Editing a minibinder against a Eurotiales stress-response A/B barrel domain-containing protein

Target sequence: MGIIHIVMIEFKAEVTTEQIEDVYSRHLALKDLCVRSDSKKPYITNQMAGKDISVENLSGGFTHIFIEEFDNIEDRNYYLKEDSAHAEFGKVVENLVKSAQVNDFIPGGI

Starting binder, 69 residues: RSRTERLFEFHGRVLEAPLRRGEFSEEDLEEYAERILRFMERYDPKNPELIEREYEKLRRMIREYFASQ

A model of the two together, with the target as the first chain:
Amino acid sequence: MGIIHIVMIEFKAEVTTEQIEDVYSRHLALKDLCVRSDSKKPYITNQMAGKDISVENLSGGFTHIFIEEFDNIEDRNYYLKEDSAHAEFGKVVENLVKSAQVNDFIPGGI
Amino acid sequence: RSRTERLFEFHGRVLEAPLRRGEFSEEDLEEYAERILRFMERYDPKNPELIEREYEKLRRMIREYFASQ
């Protein structure tokens, strides 16, 4: 069963469009950079990101969404807790973020 | 600095963590650097000379680390 990891971000007011584009670029690189330490192989199966374009005033203040997909829970846990590329990405982003919301789900899981 | 240079700086920081932990062989890290190269070629195809220059810096970092072991 695949796992979908969703991060919704509101950047701090002083963060520029260029900085947001830089974050987007670094996020794109993670699919190639995130590897398991035992196999040395990539394990993120899909990713996407973008600016919110909803029109119902229900976005909760979040303006940007970043998504990773994994084959299983073990890979998702490794990404969050062990992966050095993810950790370095987190360092770049942490000083830019006003608020974030994370939701993980298995497609079809009710 | 250009986006390409910033991305290579990020990639260098990512490589430093595996080098410090000793979890990856020289061959593993060369393969990793090639994945970085292929990503950068897709991401910024208009700057092949800059990409090659930055890629060679990553390869040099890997070689020098293992030569010092």
């Amino acid at each position: 069963m695949g796992i979908i990891h969703i991060v919704m971000i509101e950047f701090k007011a002083e963060v520029t469009t260029e900085q947001i584009e830089d974050v987007y670029s670094r996020h794109l690189a993670l699919k190639d950079l995130c590897v398991r330490s035992d196999s040395k192989k990539p394990y993120i199966t899909n990713q996407m990101a973008g600016k919110d374009i909803s029109v119902e005033n229900l976005s909760g203040g979040f303006t940007h969404i970043f998504i990773e997909e994994f084959d299983n829970i073990e890979d998702r846990n490794y990404y969050l807790k062990e992966d050095s590329a993810h950790a370095e990405f987190g360092k770049v982003v942490e000083n830019l973020v006003k608020s974030a919301q994370v939701n993980d789900f298995i497609p079809g899981g009710i | 600095r250009s986006r390409t240079e910033r991305l290579f700086e990020f990639h260098g920081r990512v490589l430093e963590a595996p080098l410090r932990r000793g979890e990856f062989s020289e061959e593993d890290l060369e393969e990793y650097a090639e994945r970085i190269l292929r990503f950068m070629e897709r991401y910024d195809p208009k700057n092949p000379e800059l990409i090659e220059r930055e890629y060679e810096k990553l390869r040099r970092m890997i070689r020098e680390y293992f030569a010092s072991q």

The site on the target centred on a hydrophobic patch that included Leu28, Ala29, Leu33, Val35 and Phe89. Around it lay acidic residues (Glu18, Asp22, Asp32, Glu88) and a loop carrying Lys40, Lys41 and Pro42. The binder covered this surface with its first two helices and the loop between them. All structures here were computed, and each change in binding reflects how a model judged the variant's interface, with nothing measured.

The first mutant carried I51V, in binder helix 3, where Ile51 had no consistent contact with the target. Predicted affinity was essentially unchanged, and the starting design remained the incumbent, the best so far. Val51 also stayed off the interface, although binder Phe10 picked up a contact with target Val92.

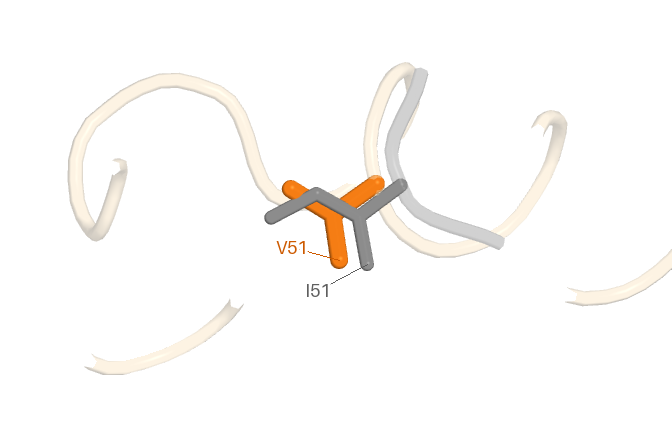
I51V, with the old side chain in gray and the new in orange; target residues, blue in these close-ups, are too distant to appear here. Throughout, dashed lines are the polar contacts of just the one model drawn; a bond that most other predictions lack is treated as absent in the text.

Y32R replaced a helix 2 tyrosine that lay against target Leu33 and Val35 and hydrogen-bonded to the Leu33 backbone. The mutant was predicted to bind worse and was dropped. It could not be placed reliably on the target, suggesting that this version of the binder relied on the ring's packing.

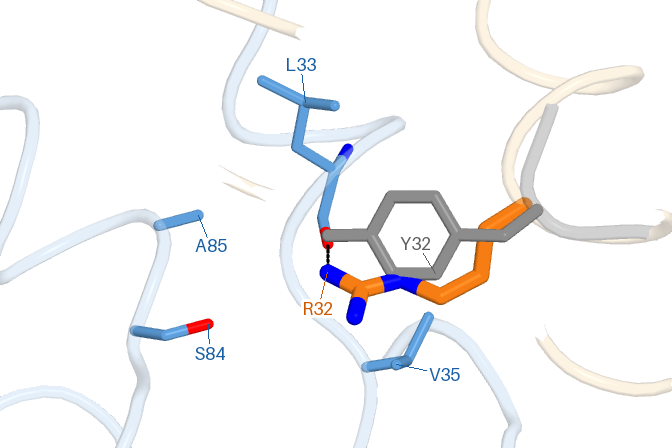
Y32R, with target Leu33, Val35, Ser84 and Ala85.

E31I changed the helix 2 glutamate that formed a salt bridge with target Lys41. Predicted binding held about level, so the incumbent stayed. Ile31 found no lasting partner, while binder Pro18 came against target Ser84. The salt bridge appeared dispensable, as solvent-exposed ion pairs often are.

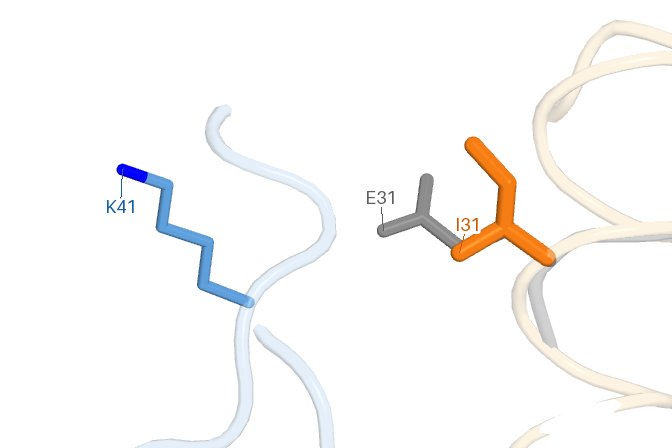
E31I beside target Lys41.

In helix 1, R13A shortened an arginine that rested against target Glu88. Predicted affinity was much higher, and this mutant became the incumbent. Ala13 still touched Glu88, and the backbone of binder Arg6 gained a hydrogen bond to target Arg26. The arginine had made no salt bridge with Glu88, so a small, helix-favoring residue may have let the helix seat better at little cost.

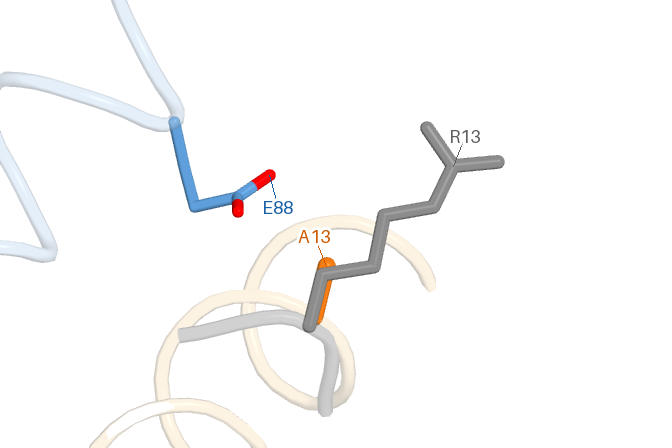
R13A beside target Glu88.

On the R13A background, F24T altered the binder loop, where Phe24 leaned on target Val35 and Lys40. The edit was predicted to destabilize the complex severely and was discarded. No dependable binding geometry emerged. Threonine was probably too short and polar to cover the valine and the lysine's hydrocarbon stem.

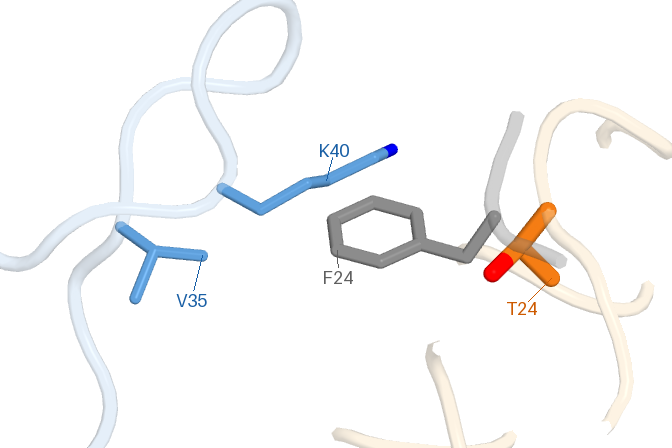
F24T, with target Val35 and Lys40.

E23D trimmed the neighboring loop residue, whose backbone hydrogen-bonded to target Lys40. Predicted affinity fell sharply, and Glu23 was retained. Asp23 kept that bond, and binder Arg35 gained one to the Lys40 backbone, so the contacts did not explain the loss.

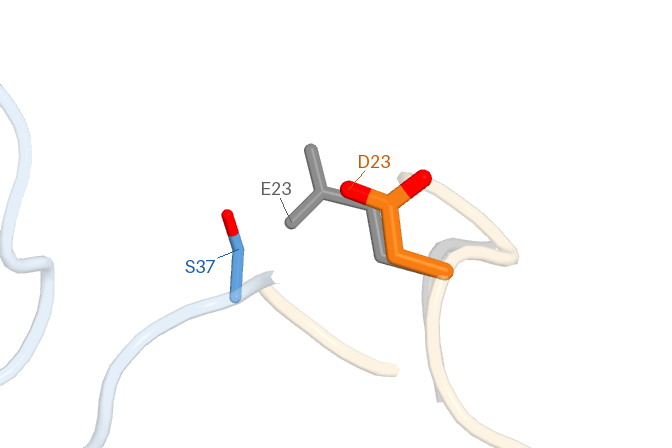
E23D near target Ser37.

L7S put serine in place of a helix 1 leucine nestled against target Ser25 and Arg26. This mutant was predicted to bind far worse than the incumbent. Its position on the target was uncertain. Serine likely gave up needed nonpolar packing, and it also supports a helix less well.

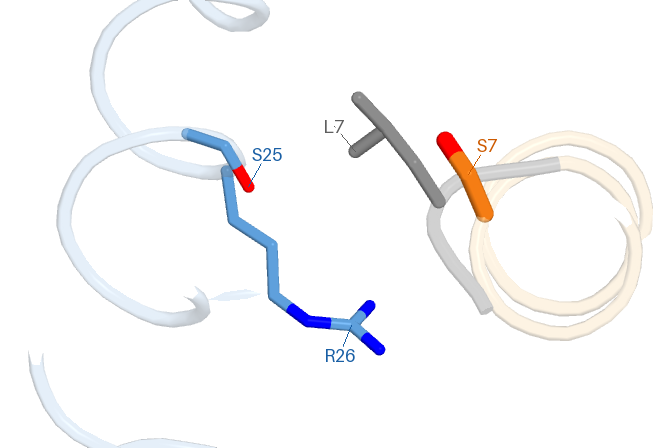
L7S, with target Ser25 and Arg26.

F10M exchanged the helix 1 ring that sat among target Arg26, Leu33, Glu88, Phe89 and Val92. The result was much lower predicted affinity, and Phe10 stayed. The mutant had no well-defined placement. Although hydrophobic, flexible methionine presumably could not fill the space between the target helices as a broad, rigid ring did.

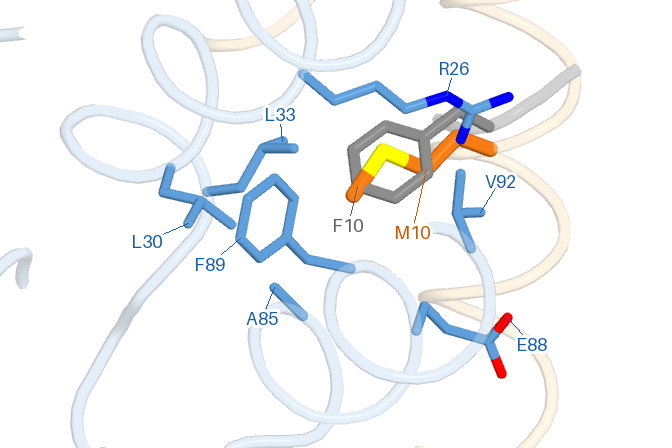
F10M amid target Arg26, Leu30, Leu33, Ala85, Glu88, Phe89 and Val92.

P18D fell late in helix 1, where Pro18 only grazed target Ser84. It was predicted to stabilize the complex and joined R13A in the incumbent. Asp18 hydrogen-bonded to Ser84, binder Arg21 gained hydrogen bonds to target Tyr78 and Ser84, and binder Glu23 gained one to target Ser37. Aspartate seemed to suit this polar rim, though relieving the helix of a proline may also have helped.

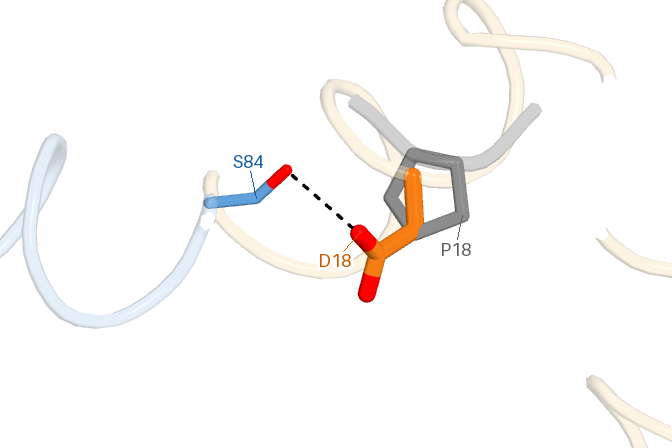
P18D beside target Ser84.

F39L changed a helix 2 phenylalanine lying across target Leu28, Ala29 and Asp32. Against the new incumbent, predicted affinity was far lower. Leu39 reached Ala29 and Asp32 but not Leu28, and binder Tyr43 lost its packing against target Ser25. The ring's reach probably helped hold this end of the helix down.

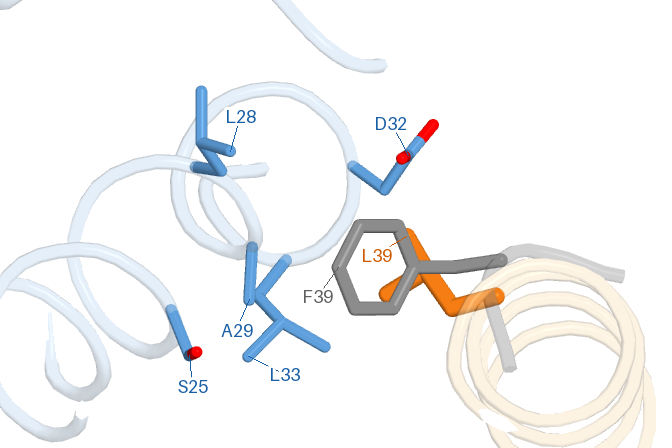
F39L, with target Ser25, Leu28, Ala29, Asp32 and Leu33.

R35K swapped a helix 2 arginine that hydrogen-bonded to the backbone of target Asp32 and rested on Pro42. The mutant was predicted to bind worse and was set aside. Lys35 merely brushed those residues, and binder Phe39 lost contact with Asp32. Positive charge alone apparently could not replace the longer side chain and its guanidinium group.

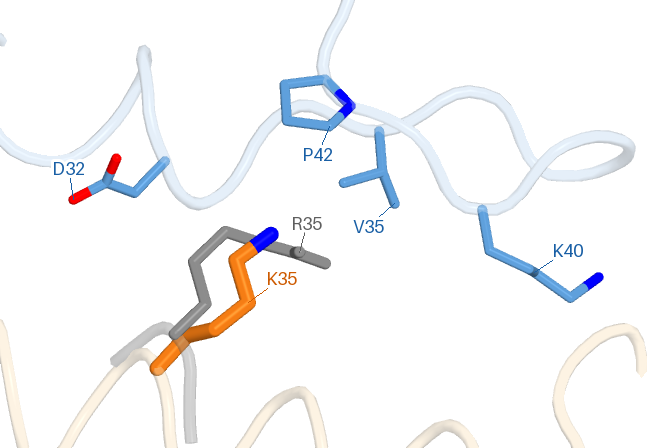
R35K, with target Asp32, Val35, Lys40 and Pro42.

Y43F removed the hydroxyl from a helix 2 tyrosine that touched target Ser25. Predicted affinity scarcely moved, leaving the incumbent in place. Phe43 kept the contact, and binder Arg6 no longer sat close to the like-charged target Arg26. The hydroxyl seemed to contribute little.

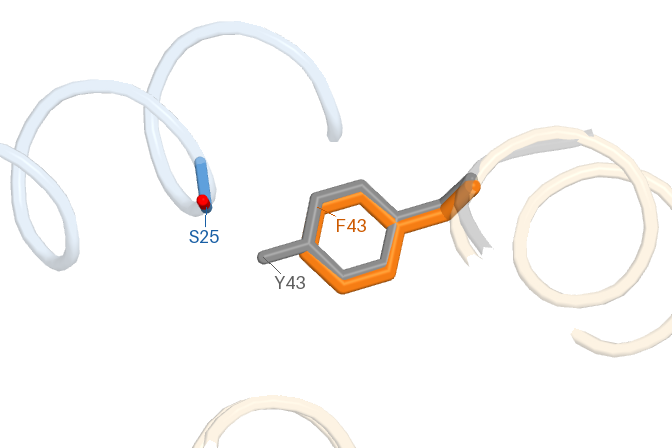
Y43F beside target Ser25.

F24I returned to the binder's loop phenylalanine, which by now contacted target Val35, Ser37 and Lys40. The edit was predicted to destabilize the complex greatly and was not kept. The binder could not be positioned with confidence. Hydrophobicity alone seemed insufficient, and isoleucine, branched near the backbone like threonine, may have fitted poorly.

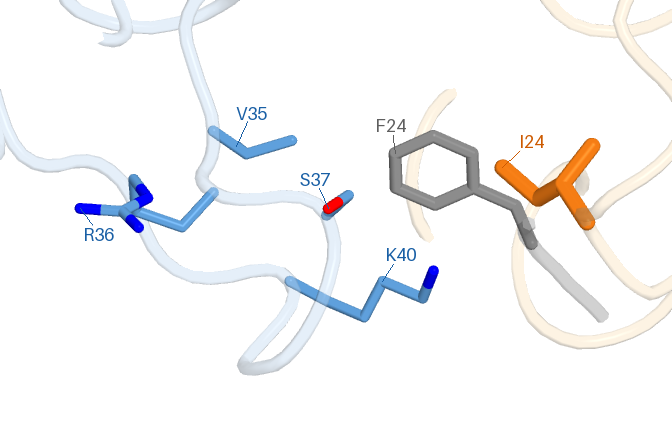
F24I, with target Val35, Arg36, Ser37 and Lys40.

Near the start of helix 1, R3F replaced an arginine salt-bridged to target Glu21. Much lower predicted affinity followed, so Arg3 remained. There was no trustworthy arrangement to inspect, but an uncharged ring was plausibly a poor partner for this acidic stretch.

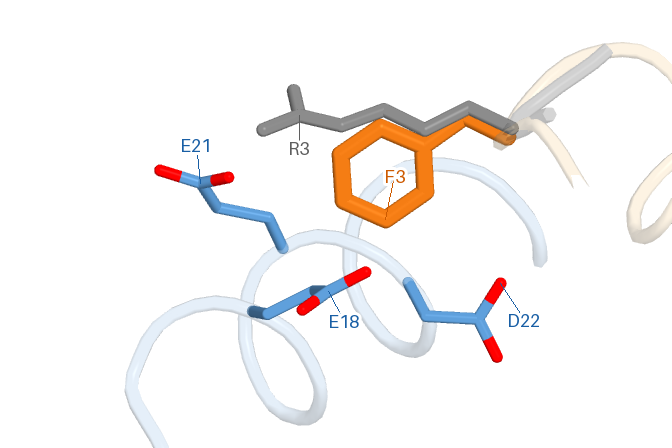
R3F, with target Glu18, Glu21 and Asp22.

F24L placed leucine where the binder's loop ring met target Val35, Ser37 and Lys40. It was predicted to bind worse than the incumbent. Leu24 held on to Lys40 only, and the backbone of binder Glu23 lost its hydrogen bond to that lysine. The penalty was milder than with threonine or isoleucine, perhaps because leucine branches farther out and better mimics phenylalanine.

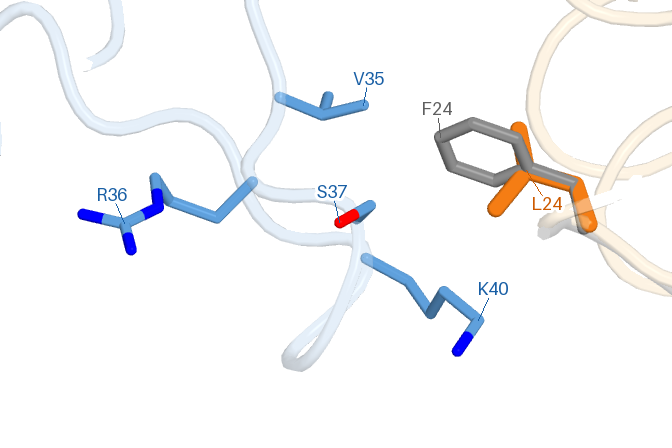
F24L, with target Val35, Arg36, Ser37 and Lys40.

R6E reversed a charge in helix 1. Arg6 formed salt bridges with target Glu18 and Asp22, and its backbone hydrogen-bonded to target Arg26, whose positive charge lay near its own. Predicted affinity dropped steeply, and the edit was rejected. Glu6 lacked those bonds and faced the negative Asp22. Binder Phe10 lost target Val92, although binder Val14 reached target Ser84 and binder Tyr43 hydrogen-bonded to target Ser25. Turning attraction into repulsion likely outweighed those gains.

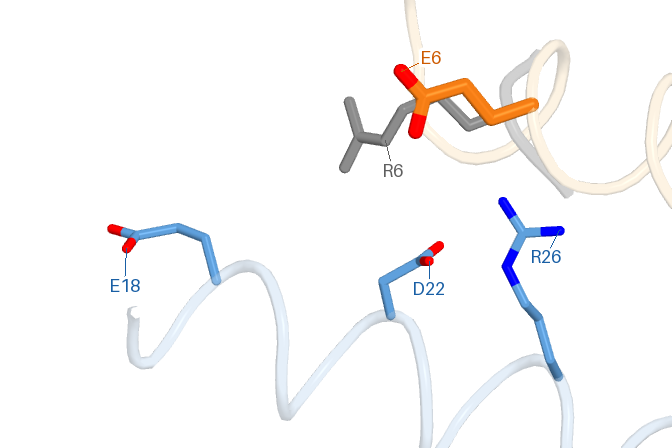
R6E, with target Glu18, Asp22 and Arg26.

A13P changed the helix 1 alanine that abutted target Glu88. This mutant was predicted to bind much worse, and alanine stayed. Pro13 still met Glu88, binder Phe10 added target Leu30, and binder Arg6 was no longer near the charge of target Arg26. These contacts did not account for the result; strain from a mid-helix proline, which lacks a backbone NH, was a likelier cause.

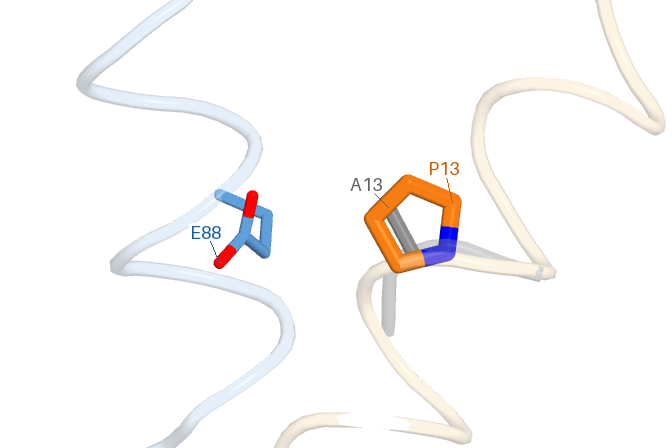
A13P beside target Glu88.

Y32R was made again, now alongside R13A and P18D. Binder Tyr32 still lay against target Leu33 and Val35 and hydrogen-bonded to the Leu33 backbone. Predicted affinity was higher, making this mutant the incumbent. Arg32 preserved both interactions with Leu33 but left Val35, and binder Val14 took over from His11 in contacting Leu33. The same edit had been unfavorable in the starting design, so the intervening edits may have anchored the binder enough to accommodate it. The contacts gave no clear reason for arginine's advantage.

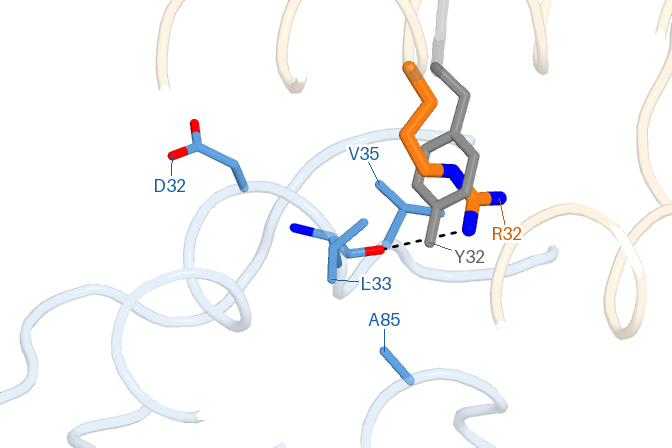
Y32R, with target Asp32, Leu33, Val35 and Ala85.

R35E made acidic the helix 2 position that bonded to the backbone of target Asp32 and touched Pro42. It was predicted to destabilize the complex, and the incumbent stood. Glu35 made no persistent contact, and binder Arg32 lost its packing against target Leu33 as binder His11 regained it. As with lysine, the likely cost was arginine's reach and hydrogen bonding, perhaps compounded by repulsion from Asp32.

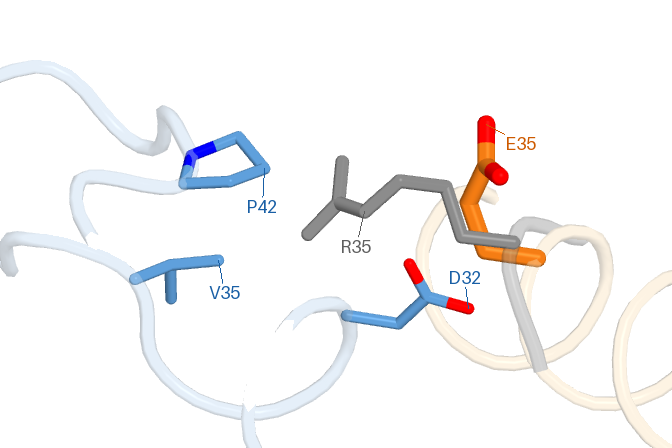
R35E, with target Asp32, Val35 and Pro42.

The best design overall carried R13A, P18D and Y32R. It was predicted to bind far better than the starting binder, with a confidently modelled interface.

Final sequence: RSRTERLFEFHGAVLEADLRRGEFSEEDLEERAERILRFMERYDPKNPELIEREYEKLRRMIREYFASQ

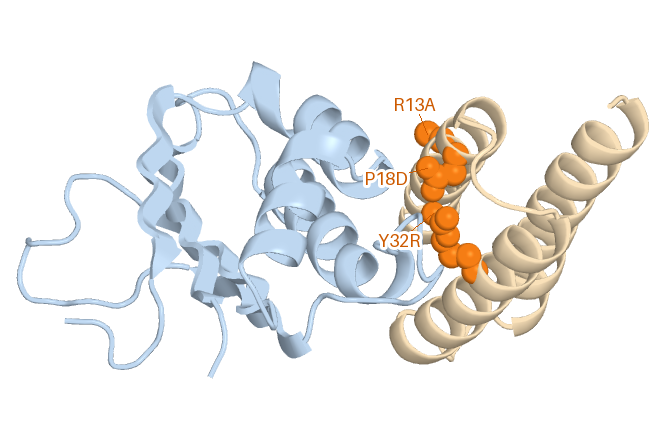
The final complex, with the target in pale blue, the binder in pale orange and the side chains changed by R13A, P18D and Y32R as orange spheres.

Taken together, the predictions favored a binder anchored by large nonpolar side chains: Phe10 between the target helices, Phe24 against the Val35 to Lys40 loop, Phe39 over target Leu28 and Ala29, and Leu7 beside target Ser25 and Arg26. Around these they favored arginines at binder positions 3 and 6, facing target Glu18, Glu21 and Asp22, and at position 35, reaching the target backbone. Alanine suited binder position 13, and a hydrogen-bonding aspartate suited position 18 opposite target Ser84. Arginine was preferred to tyrosine at position 32 only in the design that already had both.

The predictions were largely indifferent to the edits at binder positions 31, 43 and 51. They argued against replacing the anchoring rings, even with other hydrophobic residues, making position 7 small and polar, removing or reversing positive charge opposite the acidic stretch, and putting proline at position 13. Even the conservative edits E23D and R35K lowered predicted affinity, suggesting that side-chain length and shape mattered at this site as well as charge.